# Design review: a nanobody against a WYL domain-containing protein

The target, a WYL domain-containing protein from Myxococcota: MHADHQVFLDAIAAKRKLSVRFFDRKKNKERVVTCAPLDFGPLRGELEPVDRYQLWDLEGKRKPLNIPLLPADVVTMTPLDDTFDPATIITWAFKPGAWRVPRDWAEFS

The starting nanobody: QVQLVESGGGSVQAGGSLRLSCAASGSIDSISFYGWFRQAPGKEREGVAALENFDEGTYYANSVKGRFTVSLDNAKNTVYLQMNSLKPEDTALYYCAASKGPPMYAFDQEFYDYWGQGTQVTVSA

Here is the predicted structure of the unmutated complex.
């Protein structure tokens, strides 16, 4: 669990944007992105499950917008004043009850 | 809209190899994950392999780990499943699938938005 874990959970509950600084393993450097926090937990079906922060890049034009981060790769998660609308993010076939972290996002809970 | 078209299926003797291809077209820039699934006669469809688009991380079902390899050719927008050391129990209809969302469950078919038609793989003893 990262030291800013509670910041992440509070941002999910409040629909608050985060500024996330992280180490991008593919690019071998630190990056900062403005994100929506989506969820925290392991991917099911992994032989050795590892918890990940699921983030959604709100300002990127590069695909994919989903950013899965190991806690060790997160440097900081800082709440921003702005909020996000889940309806503008969730364009996939959403399954109610799929989130590991509970939230009140109306039809996207 | 995303279209997925599988190819490369066929018949092979046990111990042989096949490479399946999945050509992706349409609005593919939004795809977060690709997955390969298979369905043998009389069985539930099951996940075989998956690939994260962000860092090209790969995931495998225990029954195929070490024998199958999933990869992505971004220039061709094509996902591959290299299947080595094939066994009769690998006989199935193989599907390519794609998800726009963060699939919490890489091998749960309910998290995949797009599906191909399937390509048959038959492995004889």
């Amino acid at each position: 669990m990262h030291a800013d874990h509670q910041v992440f959970l509070d941002a999910i509950a409040a629909k608050r944007k985060l500024s996330v600084r992280f180490f991008d393993r593919k690019k071998n450097k630190e990056r900062v992105v403005t994100c929506a926090p989506l969820d925290f937990g392991p991917l099911r079906g992994e032989l050795e499950p590892v918890d990940r922060y699921q983030l959604w890049d709100l300002e990127g034009k590069r695909k994919p917008l989903n950013i899965p981060l190991l806690p060790a790769d997160v440097v900081t998660m800082t709440p921003l004043d702005d909020t996000f609308d889940p309806a503008t993010i969730i364009t996939w076939a959403f399954k109610p009850g799929a989130w590991r972290v509970p939230r009140d996002w109306a039809e996207f809970s | 809209q995303v279209q997925l078209v599988e190819s490369g299926g066929g018949s092979v003797q046990a111990g042989g190899s096949l490479r399946l291809s999945c050509a992706a077209s349409g609005s593919i820039d939004s795809i977060s994950f690709y997955g390969w699934f298979r369905q043998a006669p009389g069985k539930e469809r099951e996940g075989v392999a998956a690939l994260e688009n962000f860092d090209e991380g790969t995931y495998y079902a225990n029954s195929v780990k070490g024998r199958f390899t999933v990869s992505l050719d971004n220039a061709k927008n094509t996902v591959y499943l290299q299947m080595n050391s094939l066994k009769p129990e690998d006989t199935a209809l193989y599907y390519c699938a794609a998800s726009k969302g963060p699939p919490m469950y890489a091998f749960d078919q309910e998290f995949y938005d797009y599906w191909g038609q399937g390509t048959q793989v038959t492995v004889s003893a």

Residues are numbered sequentially along each chain, not by an antibody scheme. The nanobody's CDR2 lies against target Lys26 and the stretch from Pro64 to Pro68. Its CDR3 reaches target Leu38, Gln54, the loop around Arg44 and the loop from Thr91 to Ala98.

All structures and binding changes here are computed predictions, not experimental observations. Each mutant is built on, and compared with, the best design so far, called the template.

## 1. Pro102Ser

Binder Pro102, in CDR3, nestles against target Leu38, Gln54 and Trp92. With serine, predicted binding is sharply reduced. The mutant cannot be placed reliably on the target. Serine probably gives up both the ring's nonpolar contact and its restraint on the loop.

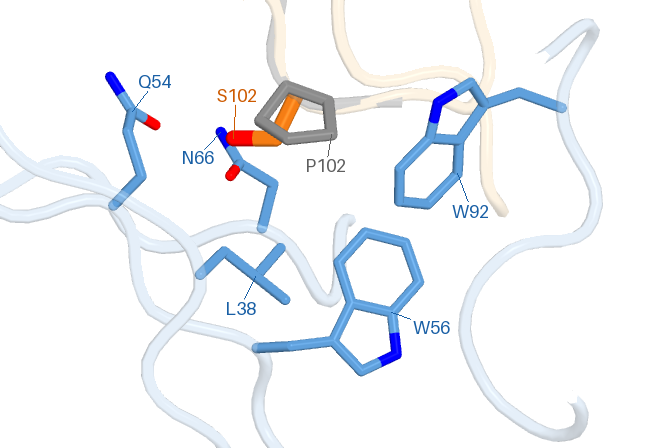
Pro102Ser overlaid on the template's pose, with the old side chain gray, the new one orange and target residues, including Leu38, Gln54 and Trp92, blue. Each close-up shows one of several predicted models, with close polar atoms joined by dashes; the text counts only contacts that most of the models share.

## 2. Lys100Arg and Tyr105Trp

In CDR3, Lys100 lies against target Thr91 and Trp92 and hydrogen-bonds to the Thr91 backbone. Tyr105 rests on target Arg44 and hydrogen-bonds to it. Predicted binding is essentially unchanged, so the template stays. Arg100 keeps the backbone bond and the Trp92 contact, while Trp105 meets Arg44 without a hydrogen bond. Both swaps may be tolerated because they are conservative, though opposing effects could cancel.

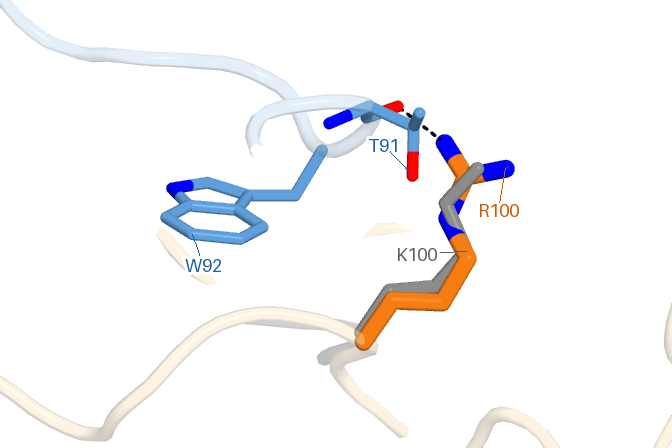
Lys100Arg beside target Thr91 and Trp92.

## 3. Gly101Leu

Gly101 of CDR3 only grazes target Trp92. Leucine here is predicted to impair binding. The binding mode becomes uncertain, perhaps because the loop needs glycine's backbone freedom or has no room for a side chain.

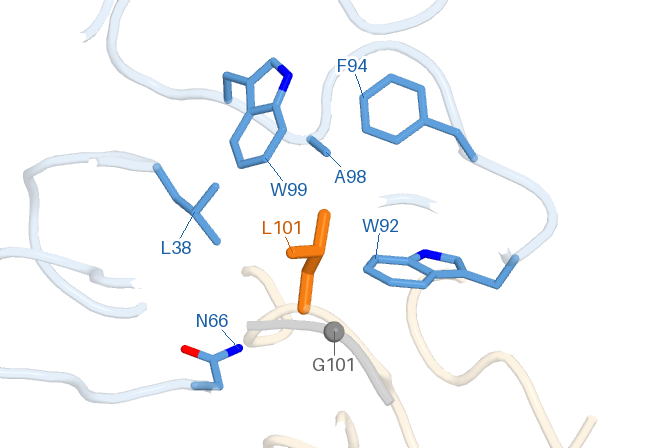
Gly101Leu among target Leu38, Trp92, Phe94 and Trp99.

## 4. Glu52Gly

Glu52, in CDR2, makes marginal contact with target Pro68. The glycine mutant ranks lower and has no dependable placement. So light a contact hardly explains this, but the side chain may help hold CDR2 in shape.

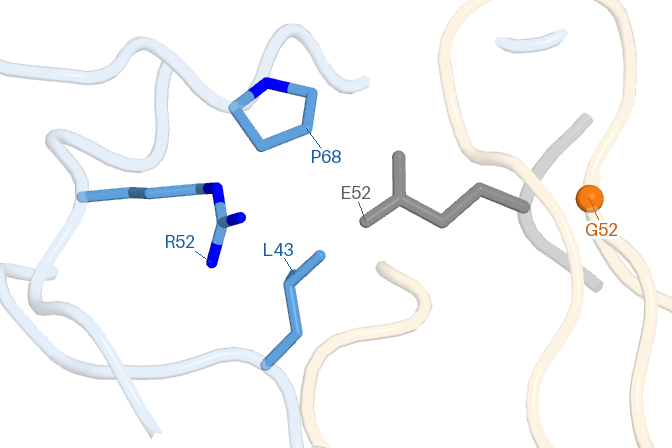
Glu52Gly near target Leu43, Arg52 and Pro68.

## 5. Asp55Gly

Asp55 of CDR2 brushes target Lys26. Predicted binding is reduced with glycine, and the model is unsure where the nanobody sits. Removing the side chain may loosen the loop while offering the target nothing in return.

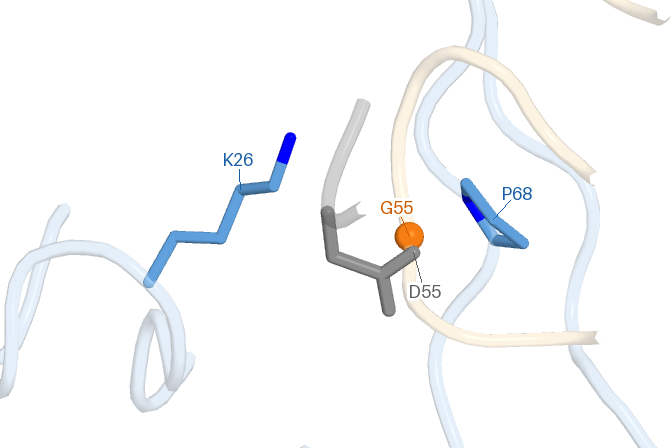
Asp55Gly beside target Lys26 and Pro68.

## 6. Phe54Trp and Phe107His

Phe54 in CDR2 sits against target Pro64, Ile67 and Pro68, while Phe107 in CDR3 skims target Arg44 and Gly45. Together, the mutations are predicted to impair binding. No reliable complex emerges. Tryptophan could be too bulky or histidine too polar, and the pair does not reveal which mutation is responsible.

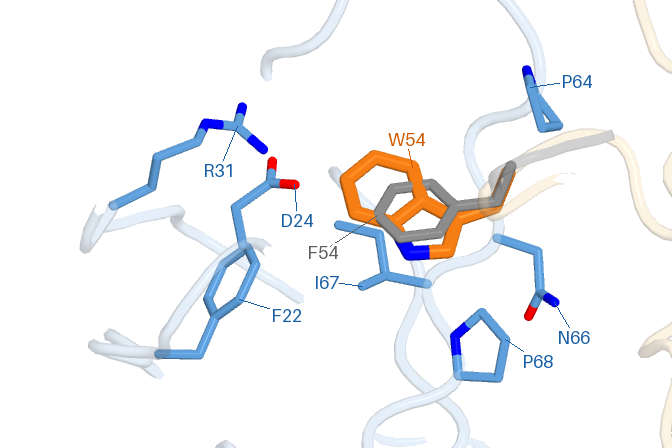
Phe54Trp among target Asp24, Arg31, Pro64, Ile67 and Pro68.

## 7. Asp55Phe

The template's Asp55 has only its faint contact with target Lys26. With phenylalanine, predicted binding is improved, and this mutant becomes the template. The ring settles against target Ile67, Pro68 and Leu69, probably covering a hydrophobic patch that neither aspartate nor glycine can use.

CDR3 contacts shift too. Binder Ala106 gains a backbone-to-backbone hydrogen bond with target Arg44, while Lys100 loses its bond to target Thr91 and Asp113 eases off target Trp92.

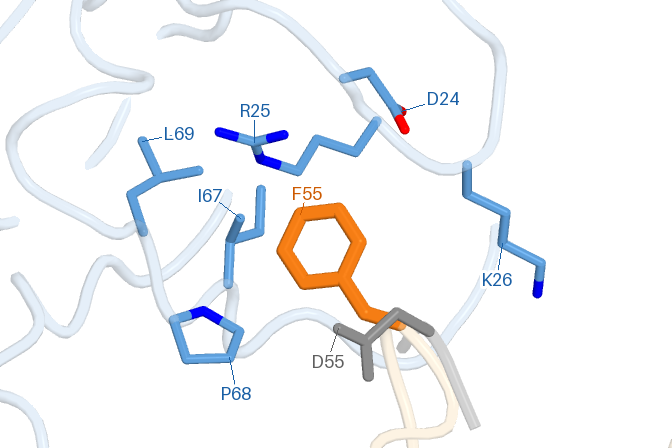
Asp55Phe with target Lys26, Ile67, Pro68 and Leu69.

## 8. Met104Leu

In the new template, Met104 of CDR3 lies against target Ala98, Trp99 and Arg100. The leucine mutant ranks far higher and is carried forward. Leu104 keeps the Ala98 and Trp99 contacts, and its backbone hydrogen-bonds to that of target Arg44. Binder Tyr59 also gains packing and a hydrogen bond with target Arg52. Leucine, less flexible than methionine, may fill this spot while aligning the main chain with the target loop.

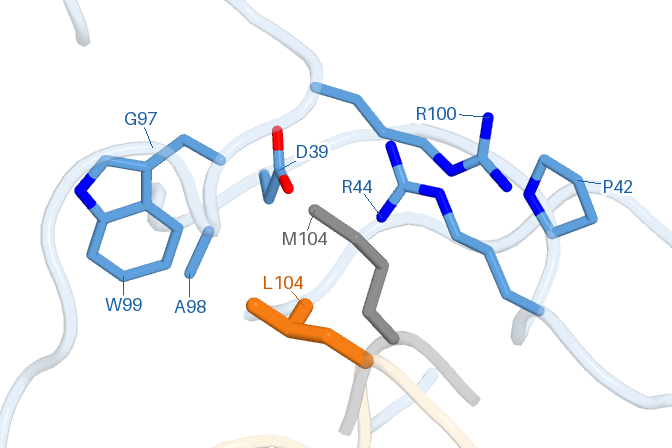
Met104Leu among target Arg44, Ala98, Trp99 and Arg100.

## 9. Asp113Met

Asp113, near the end of CDR3, touches target Trp92 in the current template. Methionine is predicted to impair binding severely. It still reaches Trp92, but binder Phe111 loses its contacts with target Lys95 and Ala98. The aspartate may therefore help position this end of the loop through polar interactions that methionine cannot make.

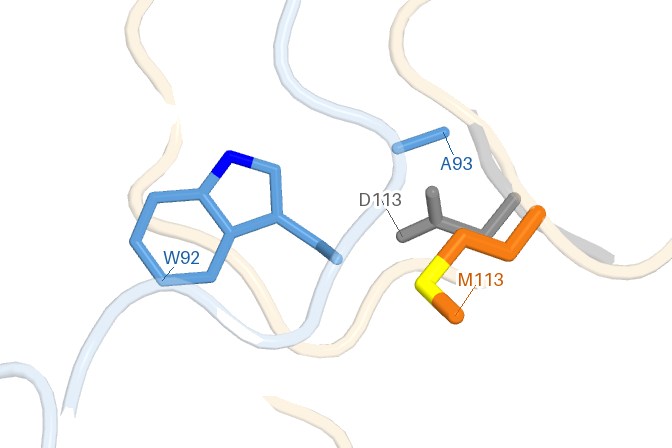
Asp113Met beside target Trp92 and Ala93.

## 10. Phe111Gln

Phe111 of CDR3 leans on target Lys95 and Ala98. Predicted binding is greatly reduced with glutamine, which makes no lasting contact with the target. Binder Phe55, Tyr59 and Asn62 lose packing against target Ile67, Arg52 and Leu47, respectively. Binder Ser32 newly meets target Asn66, and Tyr105 meets target Gly45. These scattered changes suggest that the ring helps steady the whole nanobody's orientation.

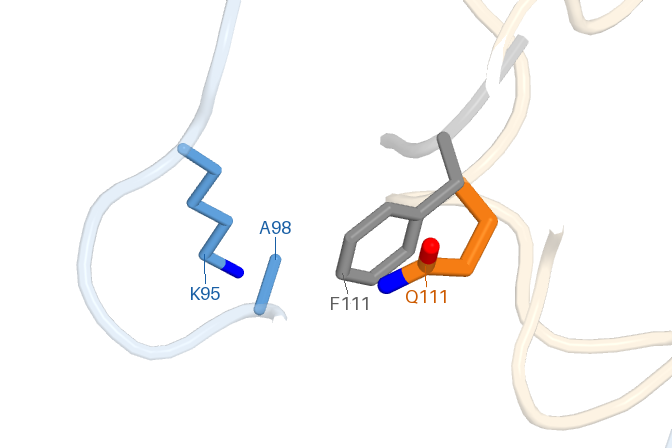
Phe111Gln beside target Lys95 and Ala98.

## 11. Asp29Gln

Asp29, in CDR1, contacts target Lys63. The glutamine mutant ranks lower. It touches the same lysine, so the contacts do not explain the difference. Losing a negative charge near that positive side chain is a plausible cause.

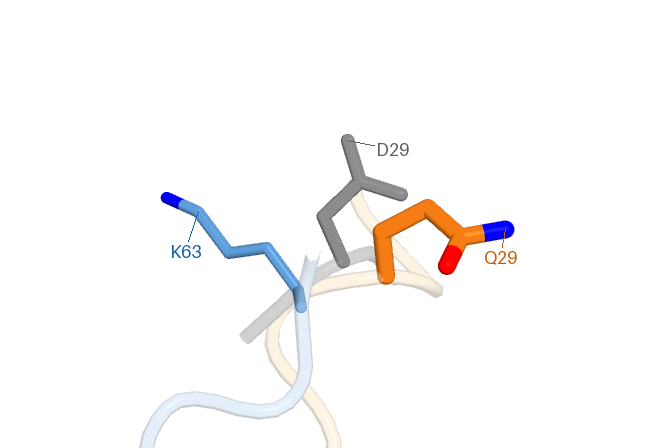
Asp29Gln next to target Lys63.

## 12. Leu104Ile

Leu104 rests against target Ala98 and Trp99 and shares a backbone hydrogen bond with target Arg44. With its isomer isoleucine, predicted binding is much reduced. Ile104 only grazes target Pro42, Leu43, Arg44 and Ala98, the hydrogen bond is gone, and binder Tyr59 no longer presses against target Arg52. Unlike leucine and methionine, isoleucine branches next to the backbone, which probably hinders a close fit.

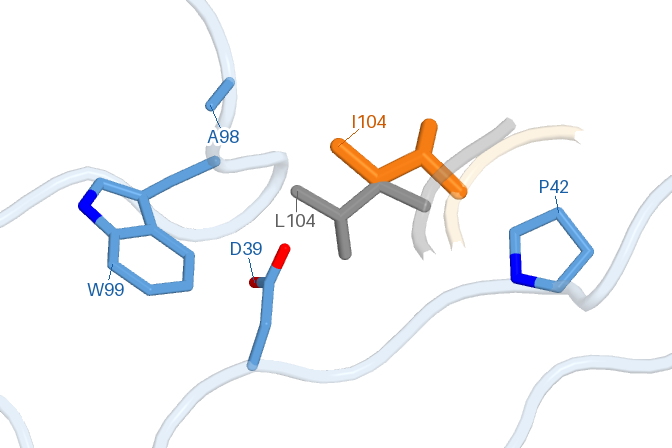
Leu104Ile among target Asp39, Pro42, Ala98 and Trp99.

## 13. Phe111Leu

The ring of Phe111 spans target Lys95 and Ala98. The leucine mutant ranks far lower. It keeps the Lys95 contact but no longer reaches Ala98. Taken with the glutamine result, this suggests that the position needs the ring's length and flat face, and that hydrophobicity alone is not enough.

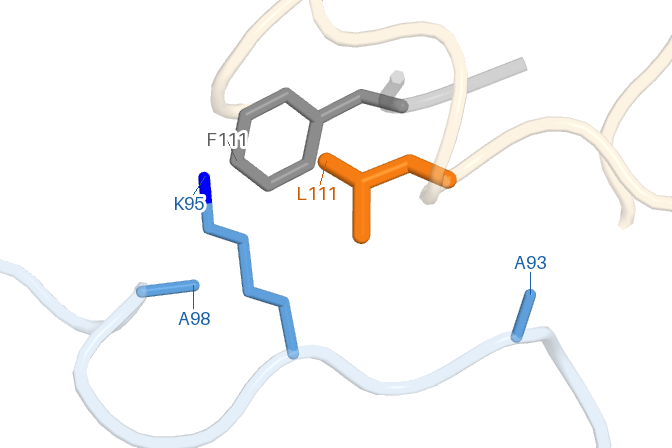
Phe111Leu near target Ala93, Lys95 and Ala98.

## 14. Gly101Arg

Gly101 still sits at the edge of target Trp92. Arginine is predicted to impair binding strongly, and the mutant has no trustworthy position on the target. With leucine also disfavored, the likely problem is side-chain bulk or lost backbone freedom rather than charge alone.

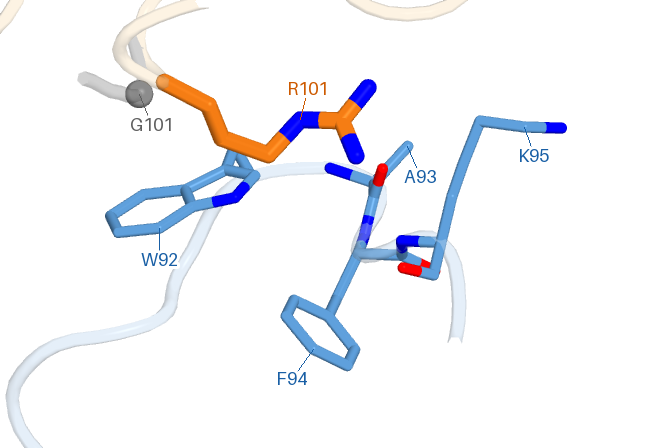
Gly101Arg overlaid on the template's pose, near target Trp92, Ala93, Phe94 and Lys95.

## 15. Phe55Arg

Phe55 covers target Ile67, Pro68 and Leu69. Predicted binding is heavily reduced with arginine, and the model cannot settle on a complex. Arginine probably suits the nonpolar patch poorly, and it would bring a positive charge close to target Lys26.

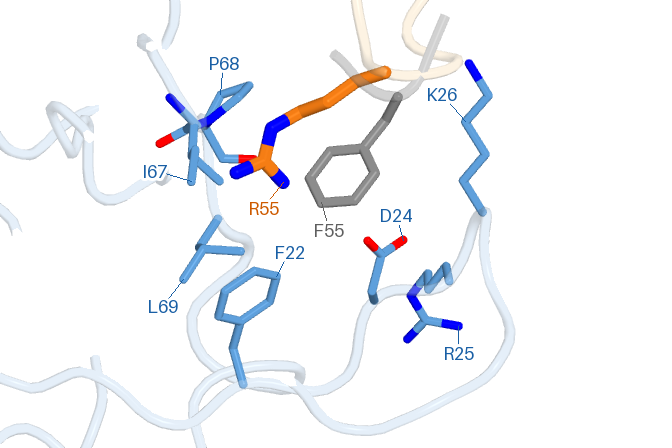
Phe55Arg overlaid on the template's pose, near target Lys26, Ile67, Pro68 and Leu69.

## 16. Phe54Tyr and Ala106Leu

Phe54 lies against target Pro64, Ile67 and Pro68, and Ala106 contributes a backbone hydrogen bond with target Arg44. Predicted binding is greatly improved, and both mutations are kept.

Tyr54 hydrogen-bonds to target Asp24 and Arg31, and through backbone to Lys26, while resting against Asp24, Pro64 and Ile67. Its hydroxyl probably reaches polar partners that phenylalanine cannot use, without tryptophan's bulk. Leu106 keeps the Arg44 bond and adds side-chain contact along target Leu43, Gly45 and Glu46.

Binder Leu104 now also meets target Gln54, and Phe107 settles on target Gly45. Tyr59 and Pro103 lose packing against target Arg52 and Leu43, respectively. Neither mutation is tested alone, so the gain belongs to the pair.

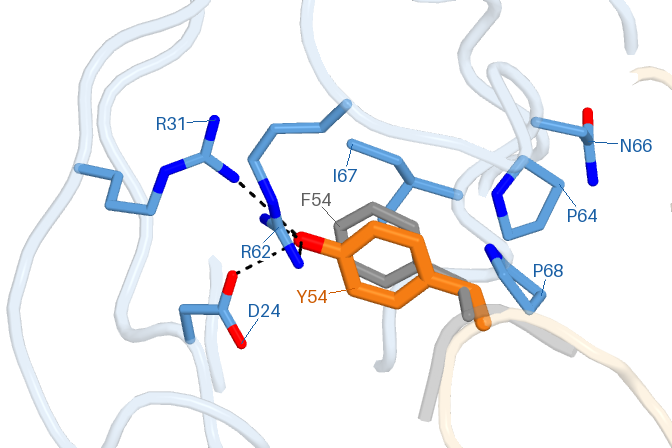
Phe54Tyr among target Asp24, Arg31, Pro64 and Ile67.

## What the predictions favor

The best design carries Phe54Tyr, Asp55Phe, Met104Leu and Ala106Leu: QVQLVESGGGSVQAGGSLRLSCAASGSIDSISFYGWFRQAPGKEREGVAALENYFEGTYYANSVKGRFTVSLDNAKNTVYLQMNSLKPEDTALYYCAASKGPPLYLFDQEFYDYWGQGTQVTVSA

It ranks far higher than the starting nanobody, and its interface is modelled with confidence.

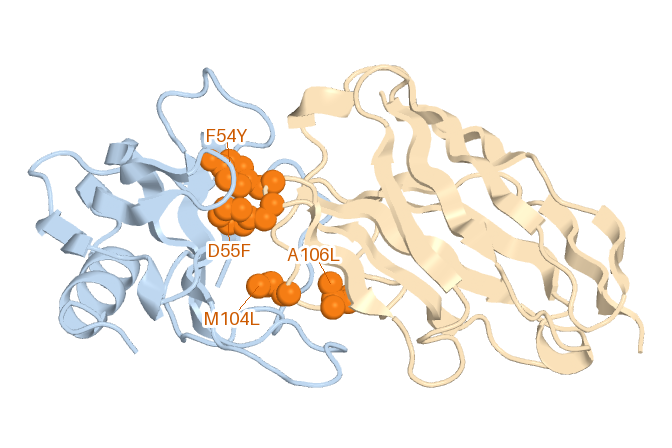
The final complex, with the target pale blue, the nanobody pale orange and the side chains that differ from the start as orange spheres.

In CDR2, the predictions favor phenylalanine at binder position 55, over target Ile67, Pro68 and Leu69. Beside it, Tyr54 combines a ring against target Pro64 and Ile67 with hydrogen bonds to Asp24 and Arg31.

In CDR3, they favor leucine at 104 against target Ala98 and Trp99, and leucine at 106 along target Leu43 to Glu46, both with backbone bonds to Arg44. Tyr54 and Leu106 are supported only as a pair. Gly101 and Pro102 are worth keeping near target Trp92, as is the aromatic ring of Phe111 across target Lys95 and Ala98. The binder's acidic Asp29, Glu52 and Asp113 each rank higher than the one replacement tried.

The changes to avoid, by these predictions, are large side chains at 101, serine at 102, branching next to the backbone at 104, nonaromatic replacements at 111, and glycine or a charged residue at 55.